# Mutating a helical minibinder against an aryl-sulfate sulfotransferase

The target was an aryl-sulfate sulfotransferase, possibly just one domain of it, from a Rhodospirillaceae bacterium.

Target sequence: MPGKEDELLRRSFRIAGHQTSLSMERAFWDEFRTLAQADGRSMTDLIAEIDTQRTAGLSRAVRVYILKRLQTAARCQGEAP

Starting binder: SIEELEKDWKKLIKLFKLYRKNKKWAAAGGGASEAIKIQHDFQQLLDKLLSNPNFAEFLDELDEEEEEEEEEKKKKKN

Backbone model:
């Protein structure tokens, strides 16, 4: 069994009438929730947008989205004048 | 190499968890220089992984394990 550090958690969402599941590590779920709250959007809304734009699997697309948001924030310090 | 990516991925997850914990500690007034070091290590590894062309393929392999479970359920319906 995987350890707590890399435990995959599966969550299901209903998007456009379809049941959609995705699995991510707990830390990614927590960060995704934080990003959604900062944007004033629901996680379902954000996943639906990513789902329409993806070119690969949904879990990959969401993980990459989170990682790129973190990368961009660090480069820009998240503060523009 | 997939093996190197798997090692780096596990390390990234550990650093990400430490990064999140240290944000709480820094907010409470603790360990500011530790938080900076962890953030730098996390950023360096994140840049490395996102720059690796095999990273996307590695994530697809993780998704295949979960999707294979779902596909087996669909095949049972057929």
């Amino acid at each position: 069994m995987p350890g707590k550090e890399d435990e995959l958690l599966r969550r299901s969402f209903r998007i456009a009438g379809h049941q959609t599941s995705l699995s991510m590590e707990r830390a990614f779920w927590d960060e995704f929730r934080t990003l959604a709250q900062a944007d004033g959007r629901s996680m379902t809304d954000l996943i639906a947008e990513i789902d329409t734009q993806r070119t690969a699997g949904l879990s990959r697309a969401v993980r990459v989205y989170i990682l790129k948001r973190l990368q961009t924030a660090a480069r820009c310090q998240g503060e523009a004048p | 190499s997939i093996e190197e990516l798997e090692k780096d991925w596990k390390k990234l997850i550990k650093l990400f968890k430490l990064y999140r914990k240290n944000k709480k500690w820094a907010a409470a007034g603790g360990g500011a220089s530790e938080a900076i070091k962890i953030q730098h290590d996390f950023q360096q590894l994140l840049d490395k992984l996102l720059s690796n062309p095999n990273f996307a393929e590695f994530l697809d392999e993780l998704d295949e394990e979960e999707e294979e479970e779902e596909e087996e359920k669909k095949k049972k319906k057929n």

The 78-residue binder met the target with three helices. Helix 1 lay against target E25, A27, F28 and E31, helix 2 followed target L67, L70, Q71 and A74, and helix 3 set acidic side chains against target R60 and R63. All complexes here were modeled, and all binding outcomes were predicted rather than measured. Each step mutated the current lead, initially this starting design.

## Step 1: L46V

L46, in binder helix 2, packed against target L67, L70 and Q71. With valine there, the design was predicted to bind more tightly and became the current lead. V46 touched only L67, but binder Y19 and Q43 now reached target L70, and binder K23 paired with target E31. The smaller side chain may have let its neighbors settle closer.

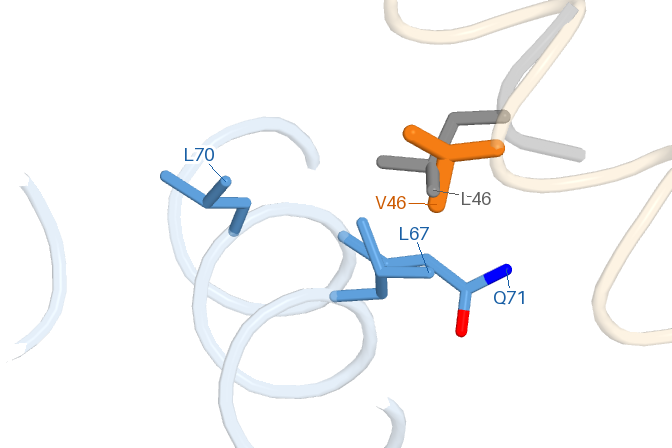
L46V beside target L67, L70 and Q71, with the old side chain gray, the new one orange and target residues blue. Each close-up shows one of several predicted models, with close polar atoms joined by dashes; the text counts only contacts that most of the models share.

## Step 2: F16N and E70S

F16, in helix 1, contacted target A27, F28, E31 and L70, while E70, in helix 3, formed a salt bridge with target R10. Predicted affinity was lower, and the pair was dropped. N16 kept only A27, and S70 had no steady partner. Losing the ring's broad nonpolar surface was a plausible cause, though neither mutation was isolated.

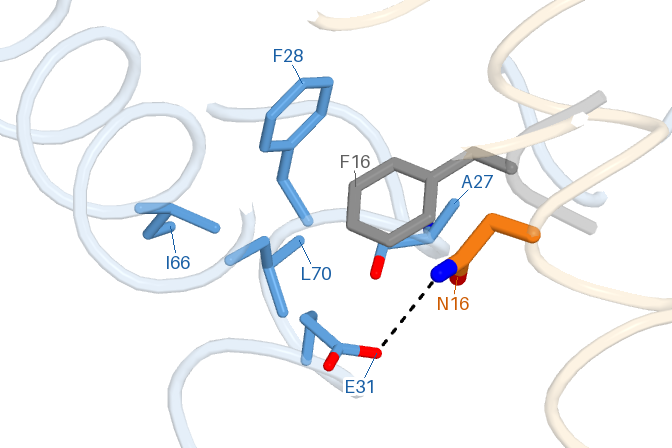
F16N near target A27, F28, E31 and L70.

## Step 3: I13V

I13, in helix 1, touched target D6, E25 and F28. Valine left predicted binding about the same and was not kept. It retained only E25, but binder L12 picked up target F28, perhaps compensating.

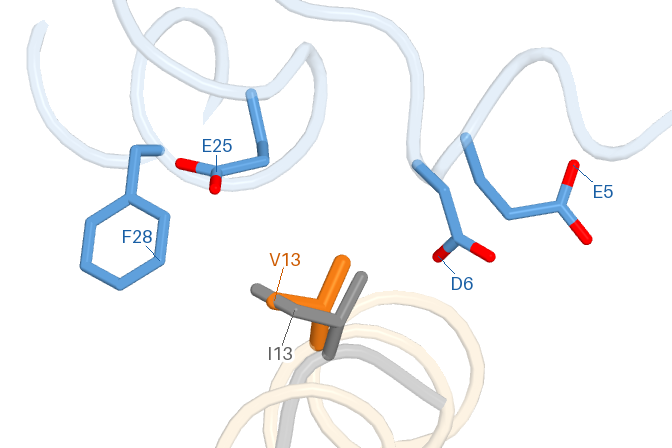
I13V near target D6, E25 and F28.

## Step 4: L12N, F16Y and K17S

In helix 1, L12 rested on target L67, F16 filled its patch around target F28, and K17 touched target E5 and paired with D6. The variant was predicted to bind worse and was discarded. N12 barely reached the target, Y16 hydrogen-bonded to E31 but left F28, and S17 lost the salt bridge. The new hydrogen bond apparently could not offset these losses.

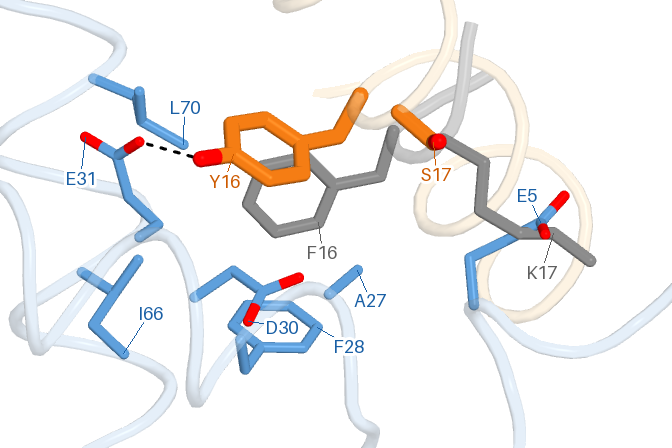
F16Y and K17S near target E5, F28, E31 and L70.

## Step 5: E66D

E66, in helix 3, grazed target L8, R10 and S23. Predicted affinity held level, so the current lead stayed. The shorter aspartate made no steady contact, suggesting that those glancing contacts mattered little.

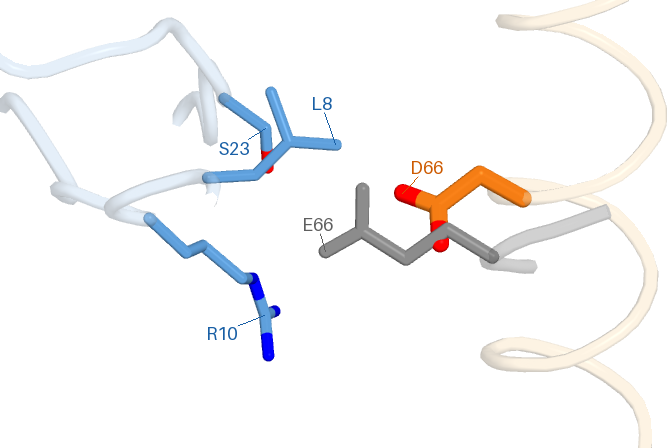
E66D near target L8, R10 and S23.

## Step 6: R20Q and D47N

R20, in helix 1, touched target D30, paired with E31 and hydrogen-bonded to T34. D47, in helix 2, hydrogen-bonded to target Q71 and paired with R75. There was no clear predicted gain or loss, and neither mutation was retained. Q20 hydrogen-bonded to E31 and the A27 backbone, while N47 still held Q71. Neutral hydrogen bonds seemed able to replace both salt bridges.

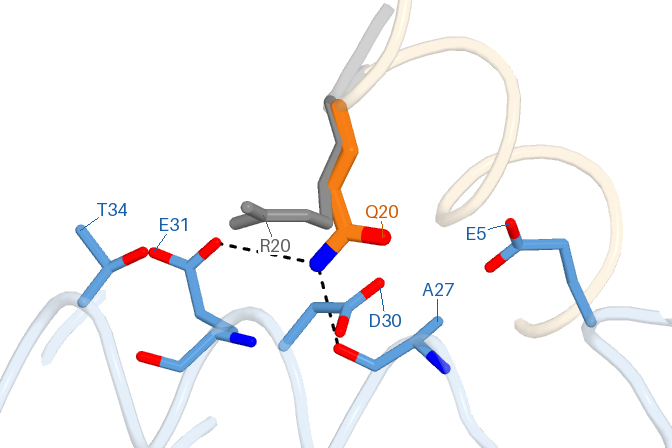
R20Q near target A27, D30, E31 and T34.

## Step 7: L50E

L50, in helix 2, lay against target L67 and K68. Glutamate brought a large predicted loss and was rejected. No reliable binding pose emerged, so new contacts could not be assigned. A polar group was probably costly against nonpolar L67, even with a lysine nearby.

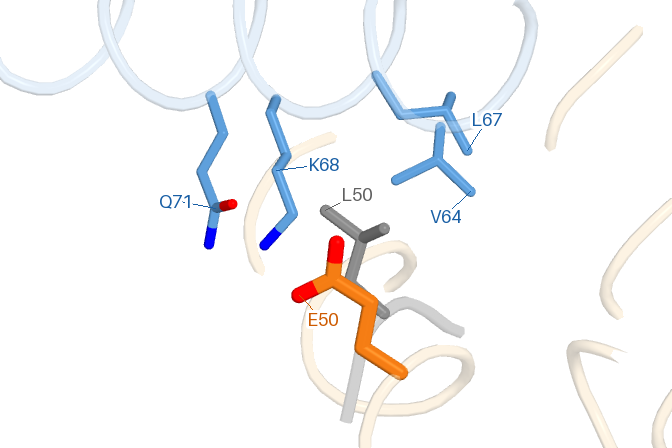
L50E near target V64, L67, K68 and Q71.

## Step 8: E70F

Binder E70 formed the salt bridge with target R10. The phenylalanine variant was predicted to bind about equally well and was set aside. Its ring packed on R10 while binder E67 took over the pairing, so the charge at position 70 appeared replaceable.

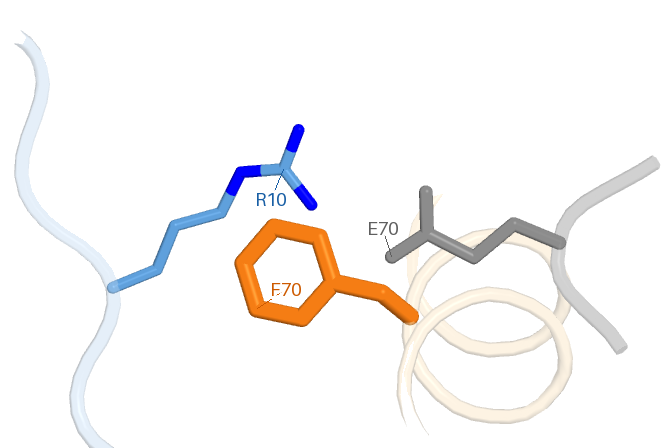
E70F beside target R10, with the old binder overlaid on the new pose.

## Step 9: Q43P, V46N and A56T

In helix 2, Q43 touched target A74 and hydrogen-bonded to the L70 backbone, and V46 met target L67. A56, in helix 3, touched target R60. Predicted affinity was far lower, and all three were dropped. The complex could not be modeled with confidence. Proline may have disrupted the helix, and asparagine may have suited L67 poorly, but their effects were not separated.

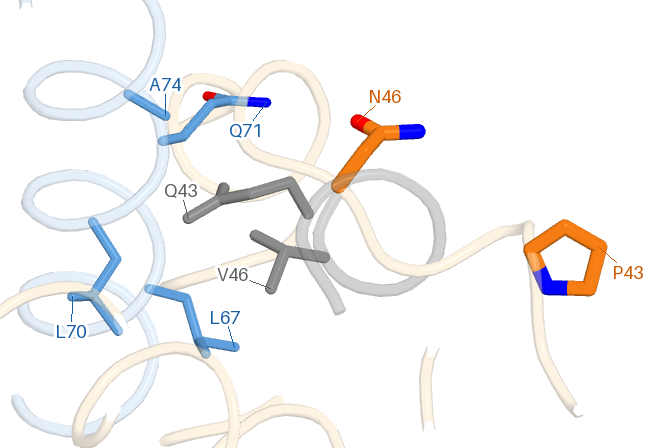
Q43P and V46N near target L67, L70 and A74, with the variant overlaid on the earlier design's pose.

## Step 10: D47E

Binder D47 engaged target Q71 and R75. Lengthening it made little predicted difference, and aspartate stayed. E47 preserved both the hydrogen bond and the salt bridge, suggesting room for either acid.

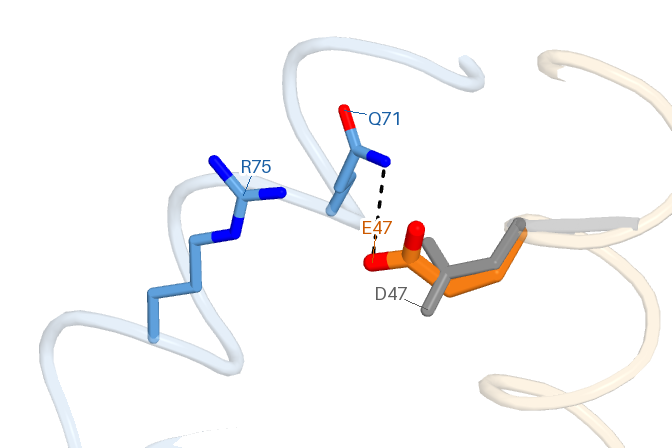
D47E beside target Q71 and R75.

## Step 11: L12Y and K17N

Binder L12 contacted target L67, and K17 met target E5 and D6. This pair was predicted to bind much more weakly and was abandoned. Y12 reached both F28 and L67, whereas N17 kept E5 but lost the D6 salt bridge. Binder Q43 and A56 also lost contacts. Tyrosine's bulk may have shifted the fit, though the contacts did not fully explain so large a drop.

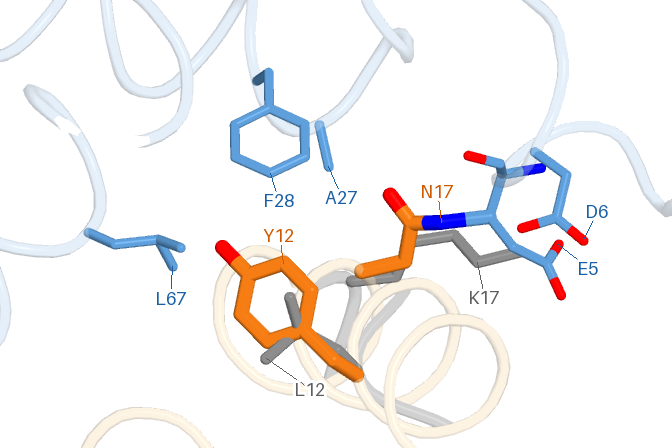
L12Y and K17N near target E5, D6, F28 and L67.

## Step 12: R20H, L59I and E66D

Binder R20 engaged target D30, E31 and T34, L59 in helix 3 packed on target R60 and R63, and E66 skimmed the target's edge. The result was a predicted loss, leaving the current lead unchanged. H20 only brushed its partners, I59 lost R63, and D66 grazed S23. Since E66D alone had been neutral, the other mutations were likelier causes.

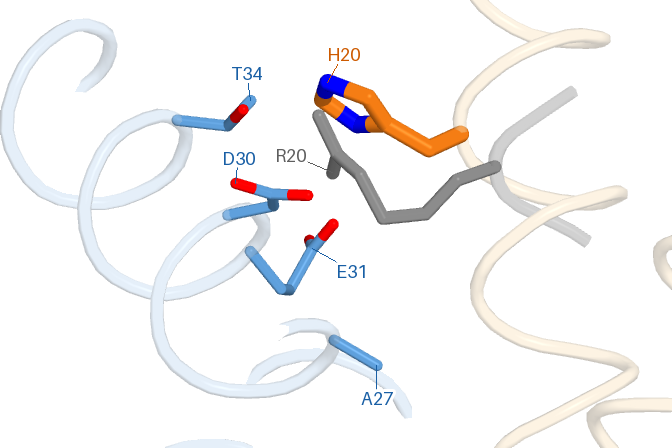
R20H near target D30, E31 and T34.

## Step 13: K23R and E69R

K23, in helix 1, paired with target E31, while E69, in helix 3, had no steady target contact. Predicted affinity was higher, and this variant became the current lead. R23 kept the salt bridge and R69 just reached target L8. Arginine's broader charged group or the binder's altered net charge may have helped, but the contacts offered little explanation.

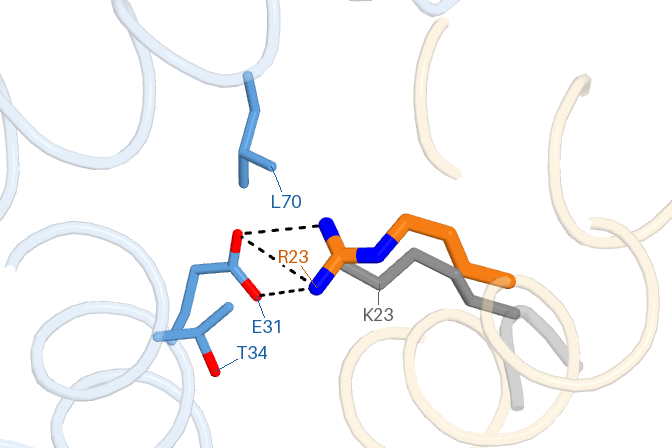
K23R near target E31, T34 and L70.

## Step 14: Q43L, L50N and D60Y

Binder Q43 met target L70 and A74, L50 covered target L67, K68 and Q71, and D60 in helix 3 paired with target R60. The design was predicted to bind far worse and was not kept. L43 packed without the backbone hydrogen bond, N50 lost steady contact, and Y60 gave up the salt bridge. As in step 7, a polar residue at 50 was suspect, although all three could have contributed.

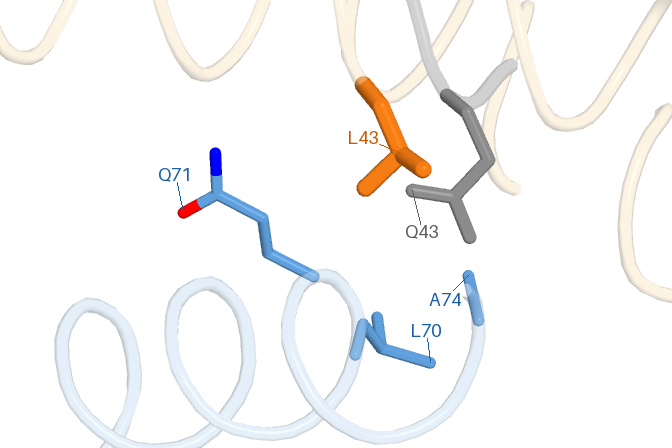
Q43L near target L70, Q71 and A74.

## Step 15: E66A

Binder E66 now packed on target L8. Predicted binding was essentially unchanged with alanine, which was not adopted. A66 still touched L8, so the acid seemed dispensable.

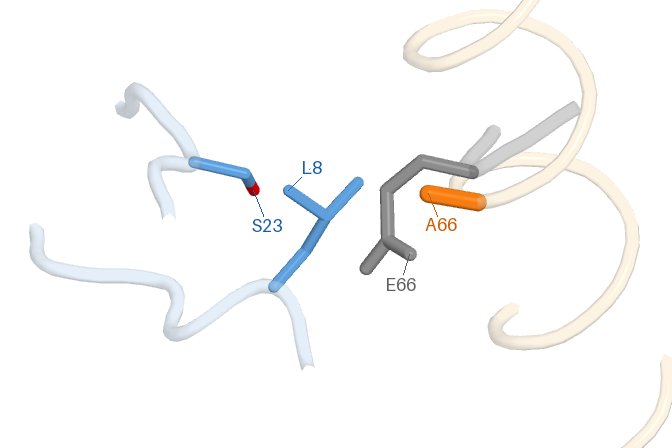
E66A near target L8 and S23.

## Step 16: W9H, Y19I and F55W

In helix 1, W9 packed on target F28 and R63, and Y19 on target L70. F55, in helix 3, met target L67. The variant was predicted to bind more weakly and was discarded. H9 traded its packing for a hydrogen bond to E25, I19 lost contact, and W55 kept L67 while binder L50 lost it. Poorer coverage of the nonpolar surface was a likely reason.

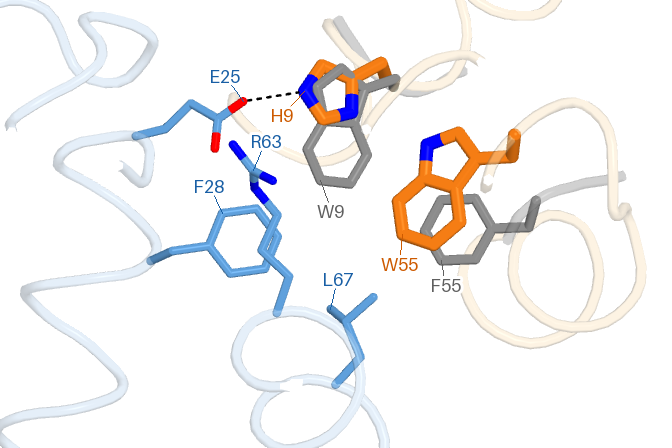
W9H and F55W near target E25, F28, R63 and L67.

## Step 17: W9F, K14R and A56G

Binder W9 touched target F28 and R63, K14 in helix 1 had no steady partner, and A56 packed on target R60 and made a backbone hydrogen bond with it. Together the mutations gave a predicted gain and were carried forward. F9 packed on E25 and F28, R14 remained unengaged, and G56 barely met R60, while binder L59 gained target R63. A smaller ring that stayed nonpolar may have fitted better, but no mutation could be credited alone.

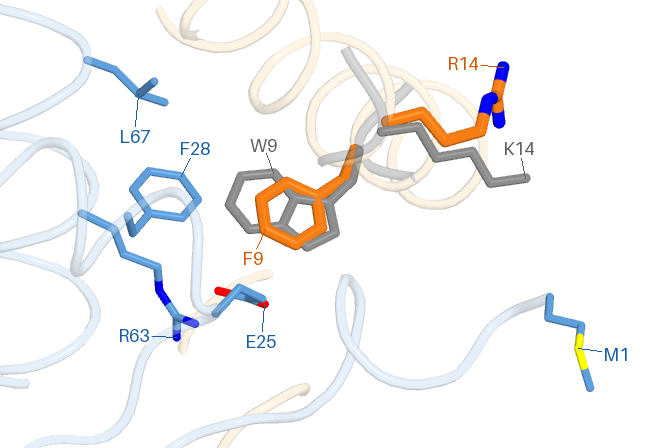
W9F and K14R, shown with target E25, F28, R63 and L67.

## The resulting design

The best design combined W9F, K14R, K23R, L46V, A56G and E69R. It had a confidently modeled interface and was predicted to bind far better than the start.

Final binder: SIEELEKDFKKLIRLFKLYRKNRKWAAAGGGASEAIKIQHDFQQLVDKLLSNPNFGEFLDELDEEEEEREEEKKKKKN

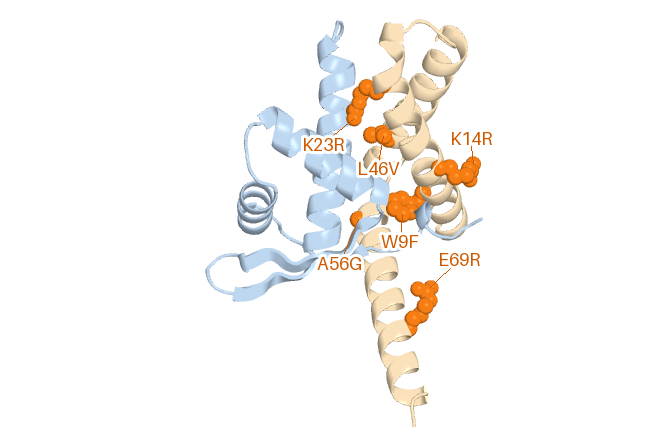
The final complex, with the target pale blue, the binder pale orange and side chains differing from the start as orange spheres.

## What this target wants from a binder

The predictions favored nonpolar coverage of target F28, L67 and L70, supplied by binder F9, L12, F16, Y19, F42, V46, L50 and F55. The clearest evidence from single mutations supported valine over leucine at 46 and leucine over glutamate at 50.

Around that core, the favored design matched the target's charges. Binder R20 and R23 faced target E31, and binder D47, D60 and D63 faced target R75, R60 and R63, respectively. Binder L59 packed against target R60 and R63. Positions 20 and 47 tolerated neutral amides, and 13, 66 and 70 also allowed substitutions.

The predictions argued against polar replacements at 12, 16, 46 and 50, removing the lysine at 17, and putting proline in helix 2. Apart from L50E, those warnings came from combined mutations and remained tentative.